# Changing a nanobody at the surface of an AraC family regulator

A tyrosine sits in a loop of the target, offering a binder an aromatic ring to lean on and a stretch of backbone to pair with. The target is an AraC family transcriptional regulator from Galbibacter marinus, possibly just one domain of it, and the binder is a nanobody. Every structure and outcome here was computed, and none was confirmed by experiment.

Target sequence: MSIYLYMQTTLYQSKYQRLGCIPFYSDSLELLNNPEYDQYIKIVYAPKGVRLRVDFNEYYCQVPTLFFVSPNQYLHFMELAGHGYLIYKPERKTH

Starting nanobody: EVQLVESGGGVVQPGGSLRLSCVASRIIVSLRVMAWYRQTPGNQRDWLATILPNGLLLYADSVKGRFTVSRDNAKNTVYLQMNSLRPEDTALYYCRDQTEGYWGQGTLVTVSS

Here is the predicted structure of the unmutated complex.
Amino acid sequence: MSIYLYMQTTLYQSKYQRLGCIPFYSDSLELLNNPEYDQYIKIVYAPKGVRLRVDFNEYYCQVPTLFFVSPNQYLHFMELAGHGYLIYKPERKTH
Amino acid sequence: EVQLVESGGGVVQPGGSLRLSCVASRIIVSLRVMAWYRQTPGNQRDWLATILPNGLLLYADSVKGRFTVSRDNAKNTVYLQMNSLRPEDTALYYCRDQTEGYWGQGTLVTVSS
Repeated sequence: MSIYLYMQTTLYQSKYQRLGCIPFYSDSLELLNNPEYDQYIKIVYAPKGVRLRVDFNEYYCQVPTLFFVSPNQYLHFMELAGHGYLIYKPERKTH
Repeated sequence: EVQLVESGGGVVQPGGSLRLSCVASRIIVSLRVMAWYRQTPGNQRDWLATILPNGLLLYADSVKGRFTVSRDNAKNTVYLQMNSLRPEDTALYYCRDQTEGYWGQGTLVTVSS
């Protein structure tokens, strides 16, 4: 069972939460570095080989790694590998 | 077993518009992260646009404001509306189920005067 499909189904059914889950591959760099996510709480499931920066710290993942990124922290992906996930909670203004 | 069939490609003059369609089988597009990519000869496929199950739309800078991704859940179809087309938009356009990594076969768009 795909971890992505399970997470999407569970999140949609529980509360109509406005959560996103972006599966990524080596070809997804511009998708992940999109400023749309800057103000959101983010969790990154990064497989081996992913290189990313959180604020002033650069990480090169030697094993599958989870990153918890607060809103307004700087997150930037430099290299992608394998099959990973960016999970985020969008913030929206009410009407 | 999953099939993604793109259509709607063709030849169009600069400034023109086209709408691409991607009809999916054996998946439900509203439950998947669906994307459009394009490829020119000698280059890797470039990401263009993504639509998430929750309705969030994301675009590459090169197409933002000109291209719009959408879906019709009743037809299990994803669309790419392309406006203000330029010669550099000439490419083979692919639909992708990004959730599982499946690709369509592509539809050719040629923008020329």

Residues are numbered sequentially along each chain, without an antibody numbering scheme, and all changes were made in the binder.

At the start, the binder's CDR3 loop lay along that tyrosine, the target's Tyr25, and its neighbors Pro23 and Asp27. CDR2 covered the target's Ile22, Tyr88 and the helical residues Leu31, Glu36 and Tyr37. From the framework, the binder's own Tyr37 hydrogen-bonded to Asp27, and its Trp47 rested on the target's Glu30 and Leu31.

## 1. L56Y and R96P

The L56Y/R96P mutant had a much lower predicted affinity than the starting design. In CDR2, Leu56 had rested against the target's Glu36 and Tyr88. In CDR3, Arg96 had lain on the target's Tyr25 and formed a salt bridge with Asp27. Proline cannot supply that charge and also constrains the backbone, but the mutant could not be placed reliably, so its new contacts were unknown.

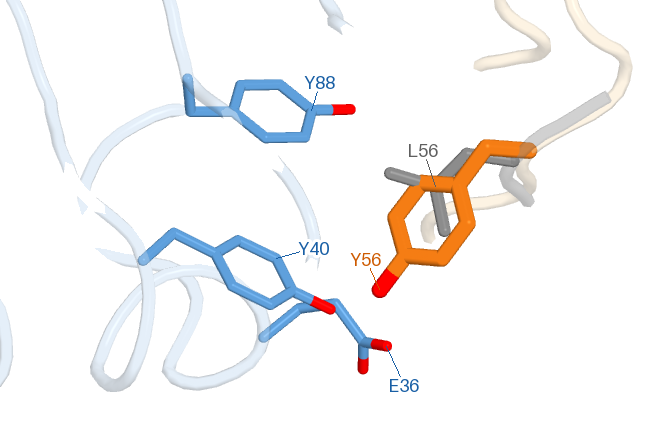
L56Y, laid onto the earlier pose near the target's Glu36, Tyr40 and Tyr88, with the old side chain gray, the new one orange and target residues blue. Each close-up shows one of several predicted models, with close polar atoms joined by dashes; the text counts only contacts that most of the models share.

## 2. N54G, L58A and Q98M

With N54G, L58A and Q98M, the binder was expected to bind less strongly than the starting design. Asn54 had only grazed the target, whereas Leu58, also in CDR2, had covered the target's Leu31, Glu36 and Tyr37. Gln98 in CDR3 had hydrogen-bonded to Pro23 and Tyr25. No dependable pose emerged. Trimming leucine to alanine may have left a gap, although the effects could not be separated.

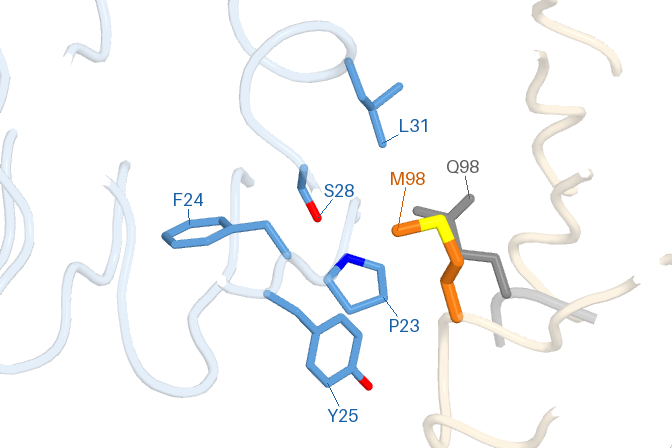
Q98M beside the target's Pro23, Tyr25 and Ser28.

## 3. L56I, Y59S and E100N

For L56I, Y59S and E100N, the computed verdict was weakened binding relative to the start. Tyr59 in CDR2 had brushed the target's Asn34, and Glu100 in CDR3 had brushed Tyr25. Isoleucine branches closer to the backbone than leucine, which might have disturbed the fit against Glu36 and Tyr88, but the mutant's position was too uncertain to tell.

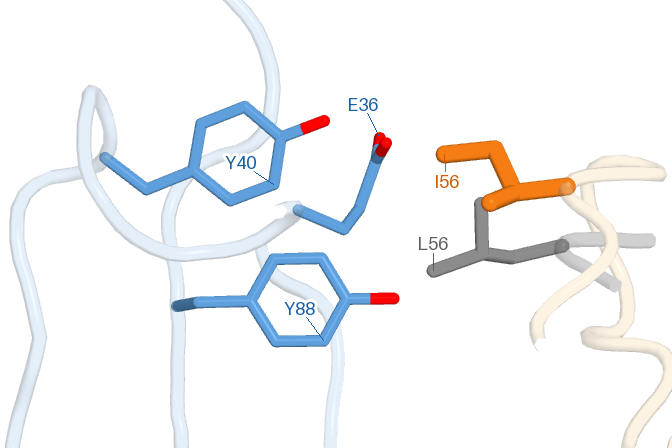
L56I near the target's Glu36, Tyr40 and Tyr88.

## 4. N54W, Y59N and G101L

The modelled interaction of the N54W/Y59N/G101L mutant lost a great deal of strength against the starting design. Asn54 and Tyr59 had been marginal contacts, while Gly101 in CDR3 had made a backbone hydrogen bond to the target's Tyr25. Tryptophan and leucine both added considerable bulk. Crowding was one possible cause, though there was no trustworthy pose to confirm it.

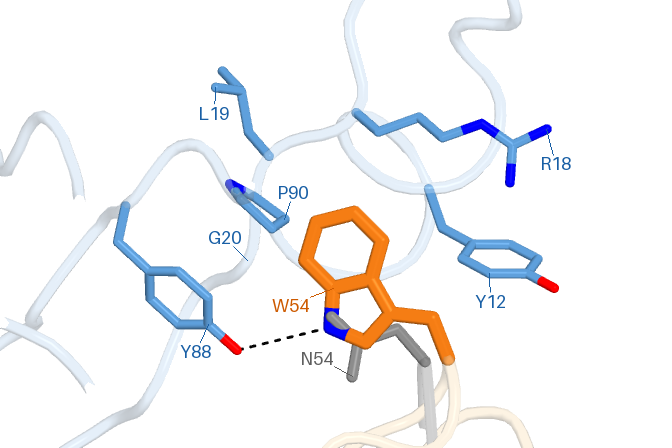
N54W near the target's Tyr12, Leu19, Gly20 and Tyr88.

## 5. T50I, R96S and G101F

By the model's reckoning, the T50I/R96S/G101F mutant was a far weaker binder than the start. Thr50 in CDR2 had made only glancing contact with the target's Leu31. Serine could not replace the salt bridge from Arg96 to Asp27, and phenylalanine put a ring where Gly101 had met Tyr25. Either could have contributed, and the binding arrangement stayed unresolved.

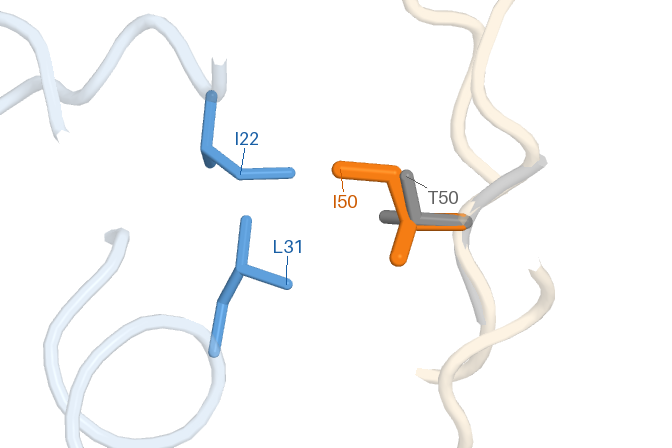
T50I, laid onto the earlier pose near the target's Ile22 and Leu31.

## 6. T50S and R96K

On this prediction, T50S and R96K made binding much weaker than at the start. Both are conservative changes, yet the model found no convincing pose. Lysine keeps the positive charge but lacks arginine's flat guanidinium group, which can lie against a ring while pairing with a carboxylate. Since Thr50 had hardly engaged the target, the arginine's fit between Tyr25 and Asp27 was the likelier loss.

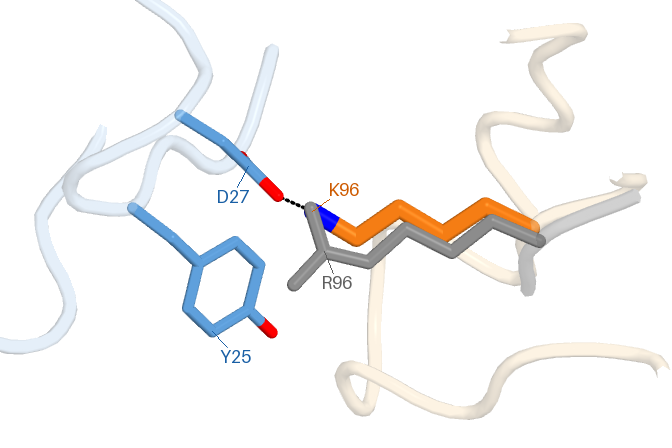
R96K beside the target's Tyr25 and Asp27.

## 7. N54Y, R96N and E100A

Predicted affinity for the N54Y/R96N/E100A mutant was far below that of the starting design. Asn54 had skimmed the target's Leu19, Gly20 and Tyr88, and Glu100 had skimmed Tyr25. The substantial contact at stake was again that of Arg96, whose salt bridge a short, neutral asparagine cannot make. The new contacts could not be established.

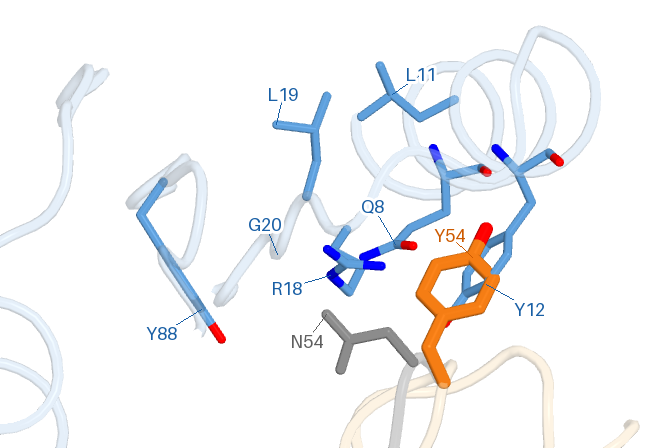
N54Y, laid onto the earlier pose near the target's Tyr12, Leu19, Gly20 and Tyr88.

## 8. V33T and R96K

Given V33T and R96K, the binder was predicted to hold the target much less strongly than the start. Val33 in CDR1 had sat against the target's Pro23, and threonine put a hydroxyl into that nonpolar contact. No reliable pose was obtained. Lysine had now fared poorly with different partner changes, which suggested that charge alone was insufficient at position 96.

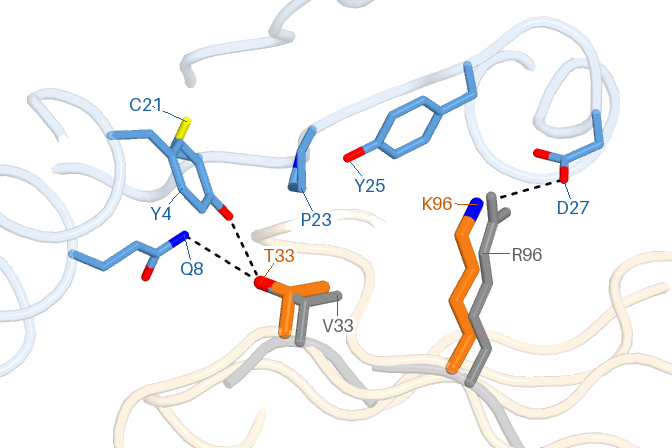
V33T and R96K near the target's Pro23, Tyr25 and Asp27.

## 9. V33T, E100M and G101A

For V33T, E100M and G101A, the model's call was greatly weakened binding relative to the start. Arg96 was intact here, yet the mutant still could not be positioned with confidence. Threonine against the target's Pro23, or even a methyl group where Gly101 had met Tyr25, may have been responsible. Glu100 had offered little contact to lose.

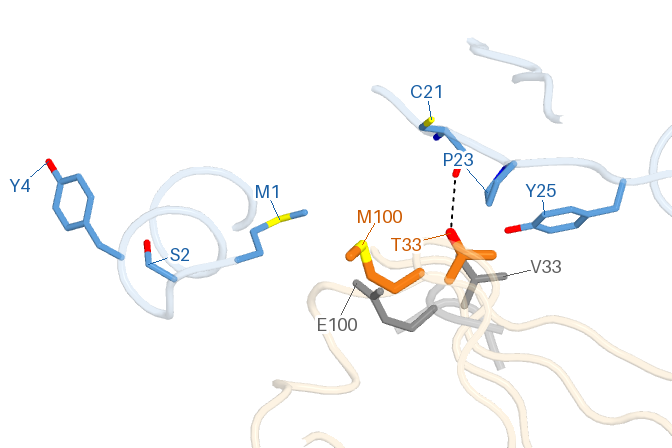
V33T and E100M near the target's Tyr4, Pro23 and Tyr25.

## 10. V33M, L52F and L58W

The V33M/L52F/L58W mutant fell far short of the starting design in computed binding strength. Val33 had met the target's Pro23, Leu52 in CDR2 its Ile22 and Tyr88, and Leu58 its Leu31, Glu36 and Tyr37. Enlarging all of them may have overfilled the interface, but the pose was too doubtful to locate any clash.

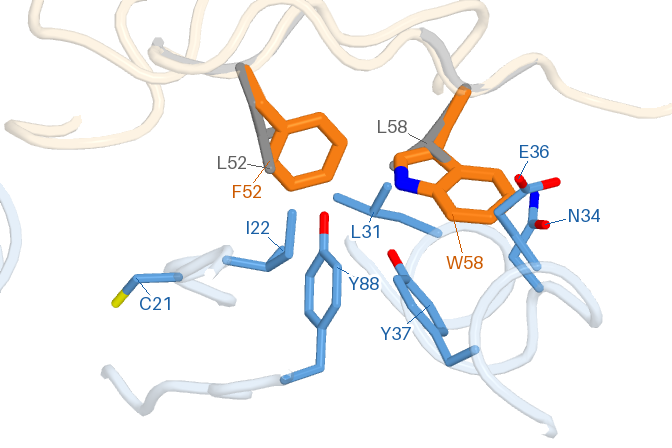
L58W and L52F, laid onto the earlier pose near the target's Ile22, Leu31, Tyr37 and Tyr88.

## 11. L56H

The model judged the L56H mutant a stronger binder than the starting design. Leu56 had simply rested on the target's Glu36 and Tyr88. Histidine gave up Glu36 but stayed against Tyr88 and added a hydrogen bond to it. Elsewhere, the binder's Leu52 reached the target's Gly20, and Gln98 hydrogen-bonded to Ser28.

Because this change came alone, the gain belonged to it. A compact ring with polar nitrogens probably suited a tyrosine that offers both an aromatic face and a hydroxyl. L56H was carried forward.

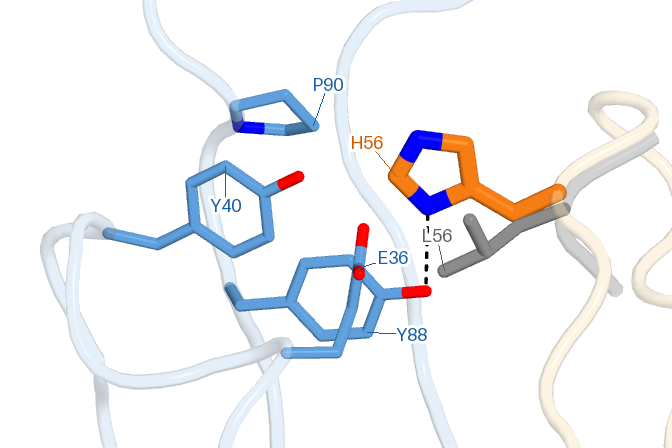
L56H near the target's Glu36, Tyr40, Tyr88 and Pro90.

## 12. L52E, Q98M and T99L

Adding L52E, Q98M and T99L was predicted to make binding stronger than in the best design so far. Glu52 kept leucine's contact with the target's Ile22 and Tyr88, left Gly20, and added a hydrogen bond to Tyr88. Met98 gave up glutamine's hydrogen bonds to Pro23 and Ser28, but lay against Pro23 and Tyr25 and kept the backbone bond to Tyr25. Leu99 exchanged threonine's contact with Tyr4 for Pro23, adding a backbone hydrogen bond to His83 while retaining that to Tyr25.

The binder's Val33 also reached Ile22 and Leu58 reached Asn34, while His56 no longer pressed on Tyr88 and hydrogen bonds from Asn54 and Tyr59 disappeared. A plausible reading was that nonpolar side chains suited the Pro23 surface and a polar tip suited Tyr88. No single change could take the credit, and Q98M had earlier appeared in a mutant predicted to be weaker. All three were kept.

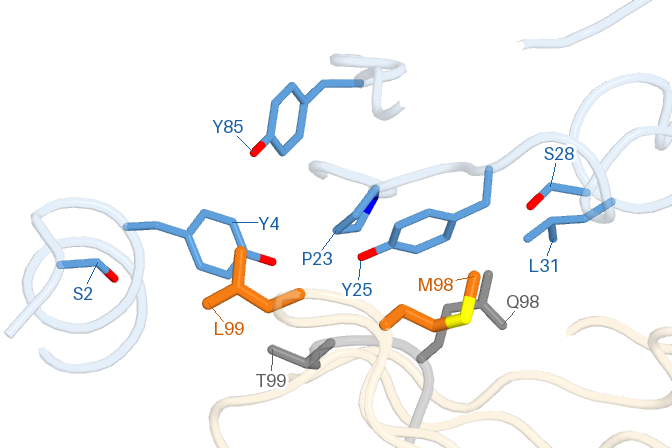
Q98M and T99L near the target's Tyr4, Pro23, Tyr25 and Ser28.

## 13. L31I, L58N and M98Y

The L31I/L58N/M98Y mutant had a much lower predicted affinity than the best design so far. In CDR1, position 31 remained at the fringe, shifting from the target's Tyr12 toward Thr9 and Tyr16. Asn58 kept leucine's neighbors and added hydrogen bonds to the target's Asn34 and Tyr37. Tyr98 extended methionine's reach to the target's Ile22 and Leu31.

However, the binder's Val33 left Ile22, and hydrogen bonds from His56 to Tyr88 and from Leu99 to His83 were lost. The new contacts may have come at the expense of the surrounding fit.

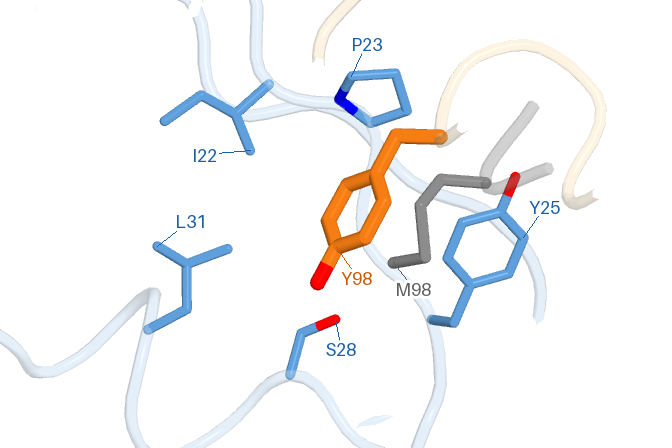
M98Y among the target's Ile22, Pro23, Tyr25 and Leu31.

## 14. E52L and P53Q

With E52L and P53Q, the binder was expected to bind less strongly than the best design so far. Leucine still met the target's Ile22 and Tyr88 but could not make glutamate's hydrogen bond. Pro53 had no consistent contact in that design, and glutamine only grazed Tyr12. Contacts from the binder's Val33 to Ile22, Leu58 to Asn34 and Leu99 to Tyr25 also went. The result supported a polar group at position 52, although removing proline could also have loosened CDR2.

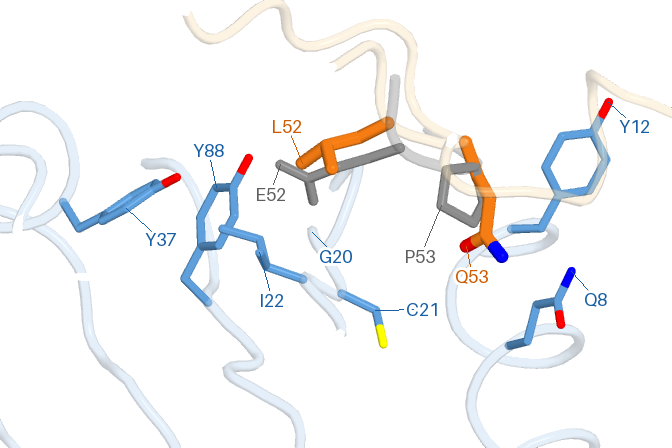
E52L and P53Q near the target's Tyr12, Ile22 and Tyr88.

## 15. M98Y

For M98Y alone, the computed verdict was greatly weakened binding relative to the best design so far. Methionine had fitted against the target's Pro23 and Tyr25, whereas the tyrosine mutant had no credible pose. The space probably accommodated a flexible chain, such as methionine or glutamine, more easily than a rigid ring. This change may also account for much of the loss in mutant 13.

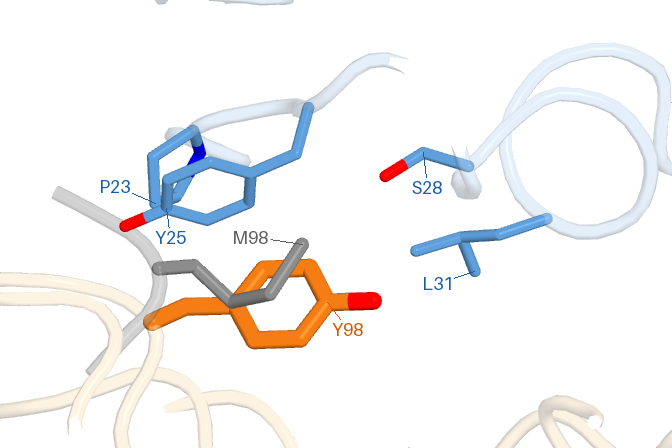
M98Y beside the target's Pro23, Tyr25, Ser28 and Leu31.

## 16. G101V

The modelled interaction of the G101V mutant lost much of its strength against the best design so far. Valine touched the target's Tyr25, but glycine's backbone hydrogen bond to it disappeared. The binder's Met98 also stopped packing against Tyr25, and Leu99 lost its bond to His83. A side chain here probably pushed CDR3 out of place, consistent with the earlier mutants carrying alanine, leucine or phenylalanine.

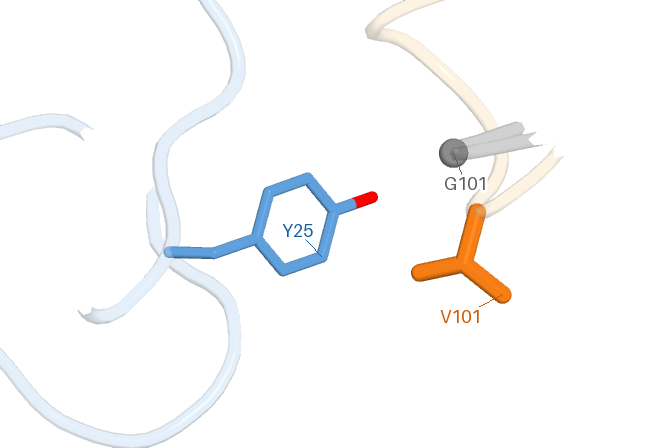
G101V beside the target's Tyr25.

## 17. I28D and L31I

By the model's reckoning, the I28D/L31I mutant was a stronger binder than the best design so far. Both changes lay in CDR1. Ile31 settled against the target's Tyr12, which leucine had only brushed. Position 28 made no lasting contact before or after, so contacts did not explain any part it played.

Farther away, the binder's Asn54 hydrogen-bonded to Tyr88, His56 met Tyr40, and Glu100 hydrogen-bonded to Tyr4. The nanobody may have seated itself slightly differently. Neither change was tested alone, and both were carried forward.

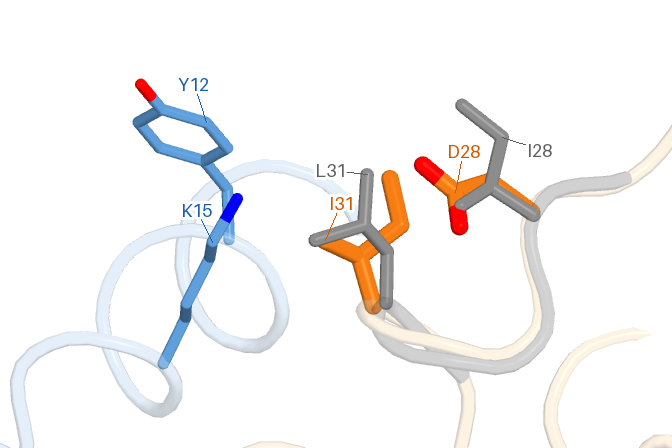
L31I and I28D with the target's Tyr12 and Lys15, the old binder laid onto the new pose.

## 18. T50I, E52D and L99N

On this prediction, T50I, E52D and L99N made binding weaker than in the best design so far. Ile50 made firmer contact with the target's Leu31, but the binder's Leu58 lost it. The shorter Asp52 kept the hydrogen bond to Tyr88 while losing that to the target's Tyr37, along with the packing on Ile22 and Tyr88. Asn99 retained Tyr4 and Gln8 but gave up Leu11, Pro23 and the backbone bonds to Tyr25 and His83.

Pro53 gained Tyr12, while the links from Asn54 to Tyr88 and His56 to Tyr40 vanished. Reach at position 52 and nonpolar surface at position 99 may both have mattered.

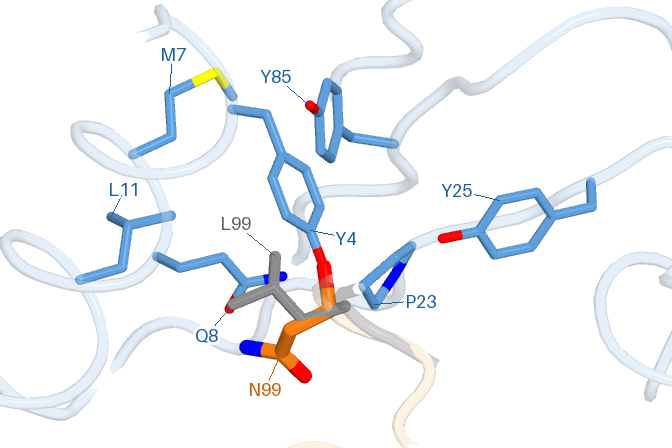
L99N near the target's Tyr4, Gln8, Leu11, Pro23 and Tyr25.

## 19. Y59I, R96Q and G101P

The Y59I/R96Q/G101P mutant had a far lower predicted affinity than the best design so far. Position 59 still only skimmed the target's Asn34. Gln96 lost arginine's hold on Tyr25 and Asp27, and Pro101, which has no backbone NH, touched Tyr25 without hydrogen-bonding to it. The binder's Tyr37 also lost its bond to Asp27, Met98 its packing on Tyr25, and Leu99 its contact with Leu11. New contacts with the target's Tyr12 and Leu31 apparently could not compensate.

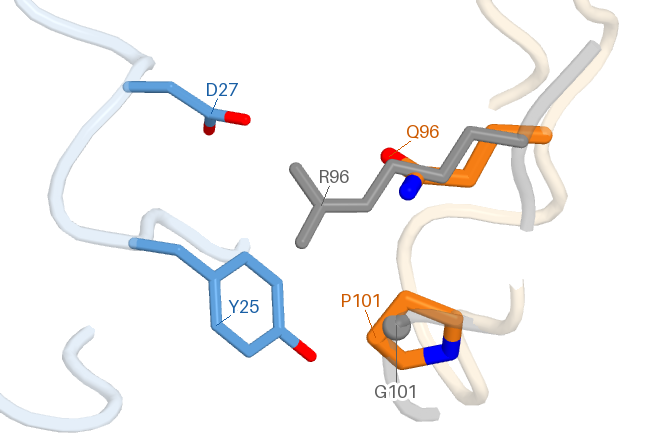
G101P and R96Q beside the target's Tyr25 and Asp27.

## The resulting design

The best design overall was mutant 17, carrying I28D, L31I, L52E, L56H, Q98M and T99L. It was predicted to bind far better than the start, with a confidently modelled interface.

Final nanobody: EVQLVESGGGVVQPGGSLRLSCVASRIDVSIRVMAWYRQTPGNQRDWLATIEPNGHLLYADSVKGRFTVSRDNAKNTVYLQMNSLRPEDTALYYCRDMLEGYWGQGTLVTVSS

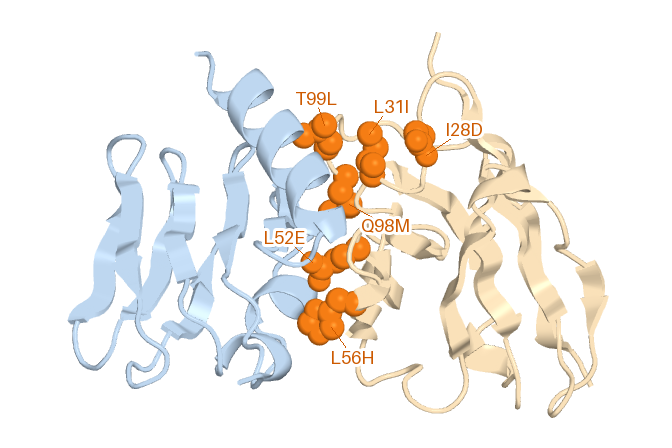
The final complex, with the target pale blue, the binder pale orange and the side chains that differ from the start as orange spheres.

## What this target wants from a binder

Around the target's Tyr25 and Asp27, the predictions favored Arg96 for its combination of packing and charge, and Gly101 for a close backbone approach. Every mutant that replaced either was predicted to bind far more weakly, although only position 101 was changed alone. The framework's Tyr37 and Trp47 supported this region and were never varied.

Across the target's Pro23 and its neighbors, they favored aliphatic or flexible nonpolar side chains: Val33, Met98 and Leu99. Leu58 similarly covered the target's Leu31 and Tyr37, and Ile31 met Tyr12. Around the target's Tyr88, they favored hydrogen-bonding partners, most clearly His56, together with Asn54 and a glutamate at position 52 long enough to reach the target's Tyr37 too.

The predictions argued against tyrosine at position 98, any side chain tried at 101, and replacing Arg96 even with lysine. Less certainly, they discouraged shortening Glu52, making position 99 polar, or enlarging several packed residues at once.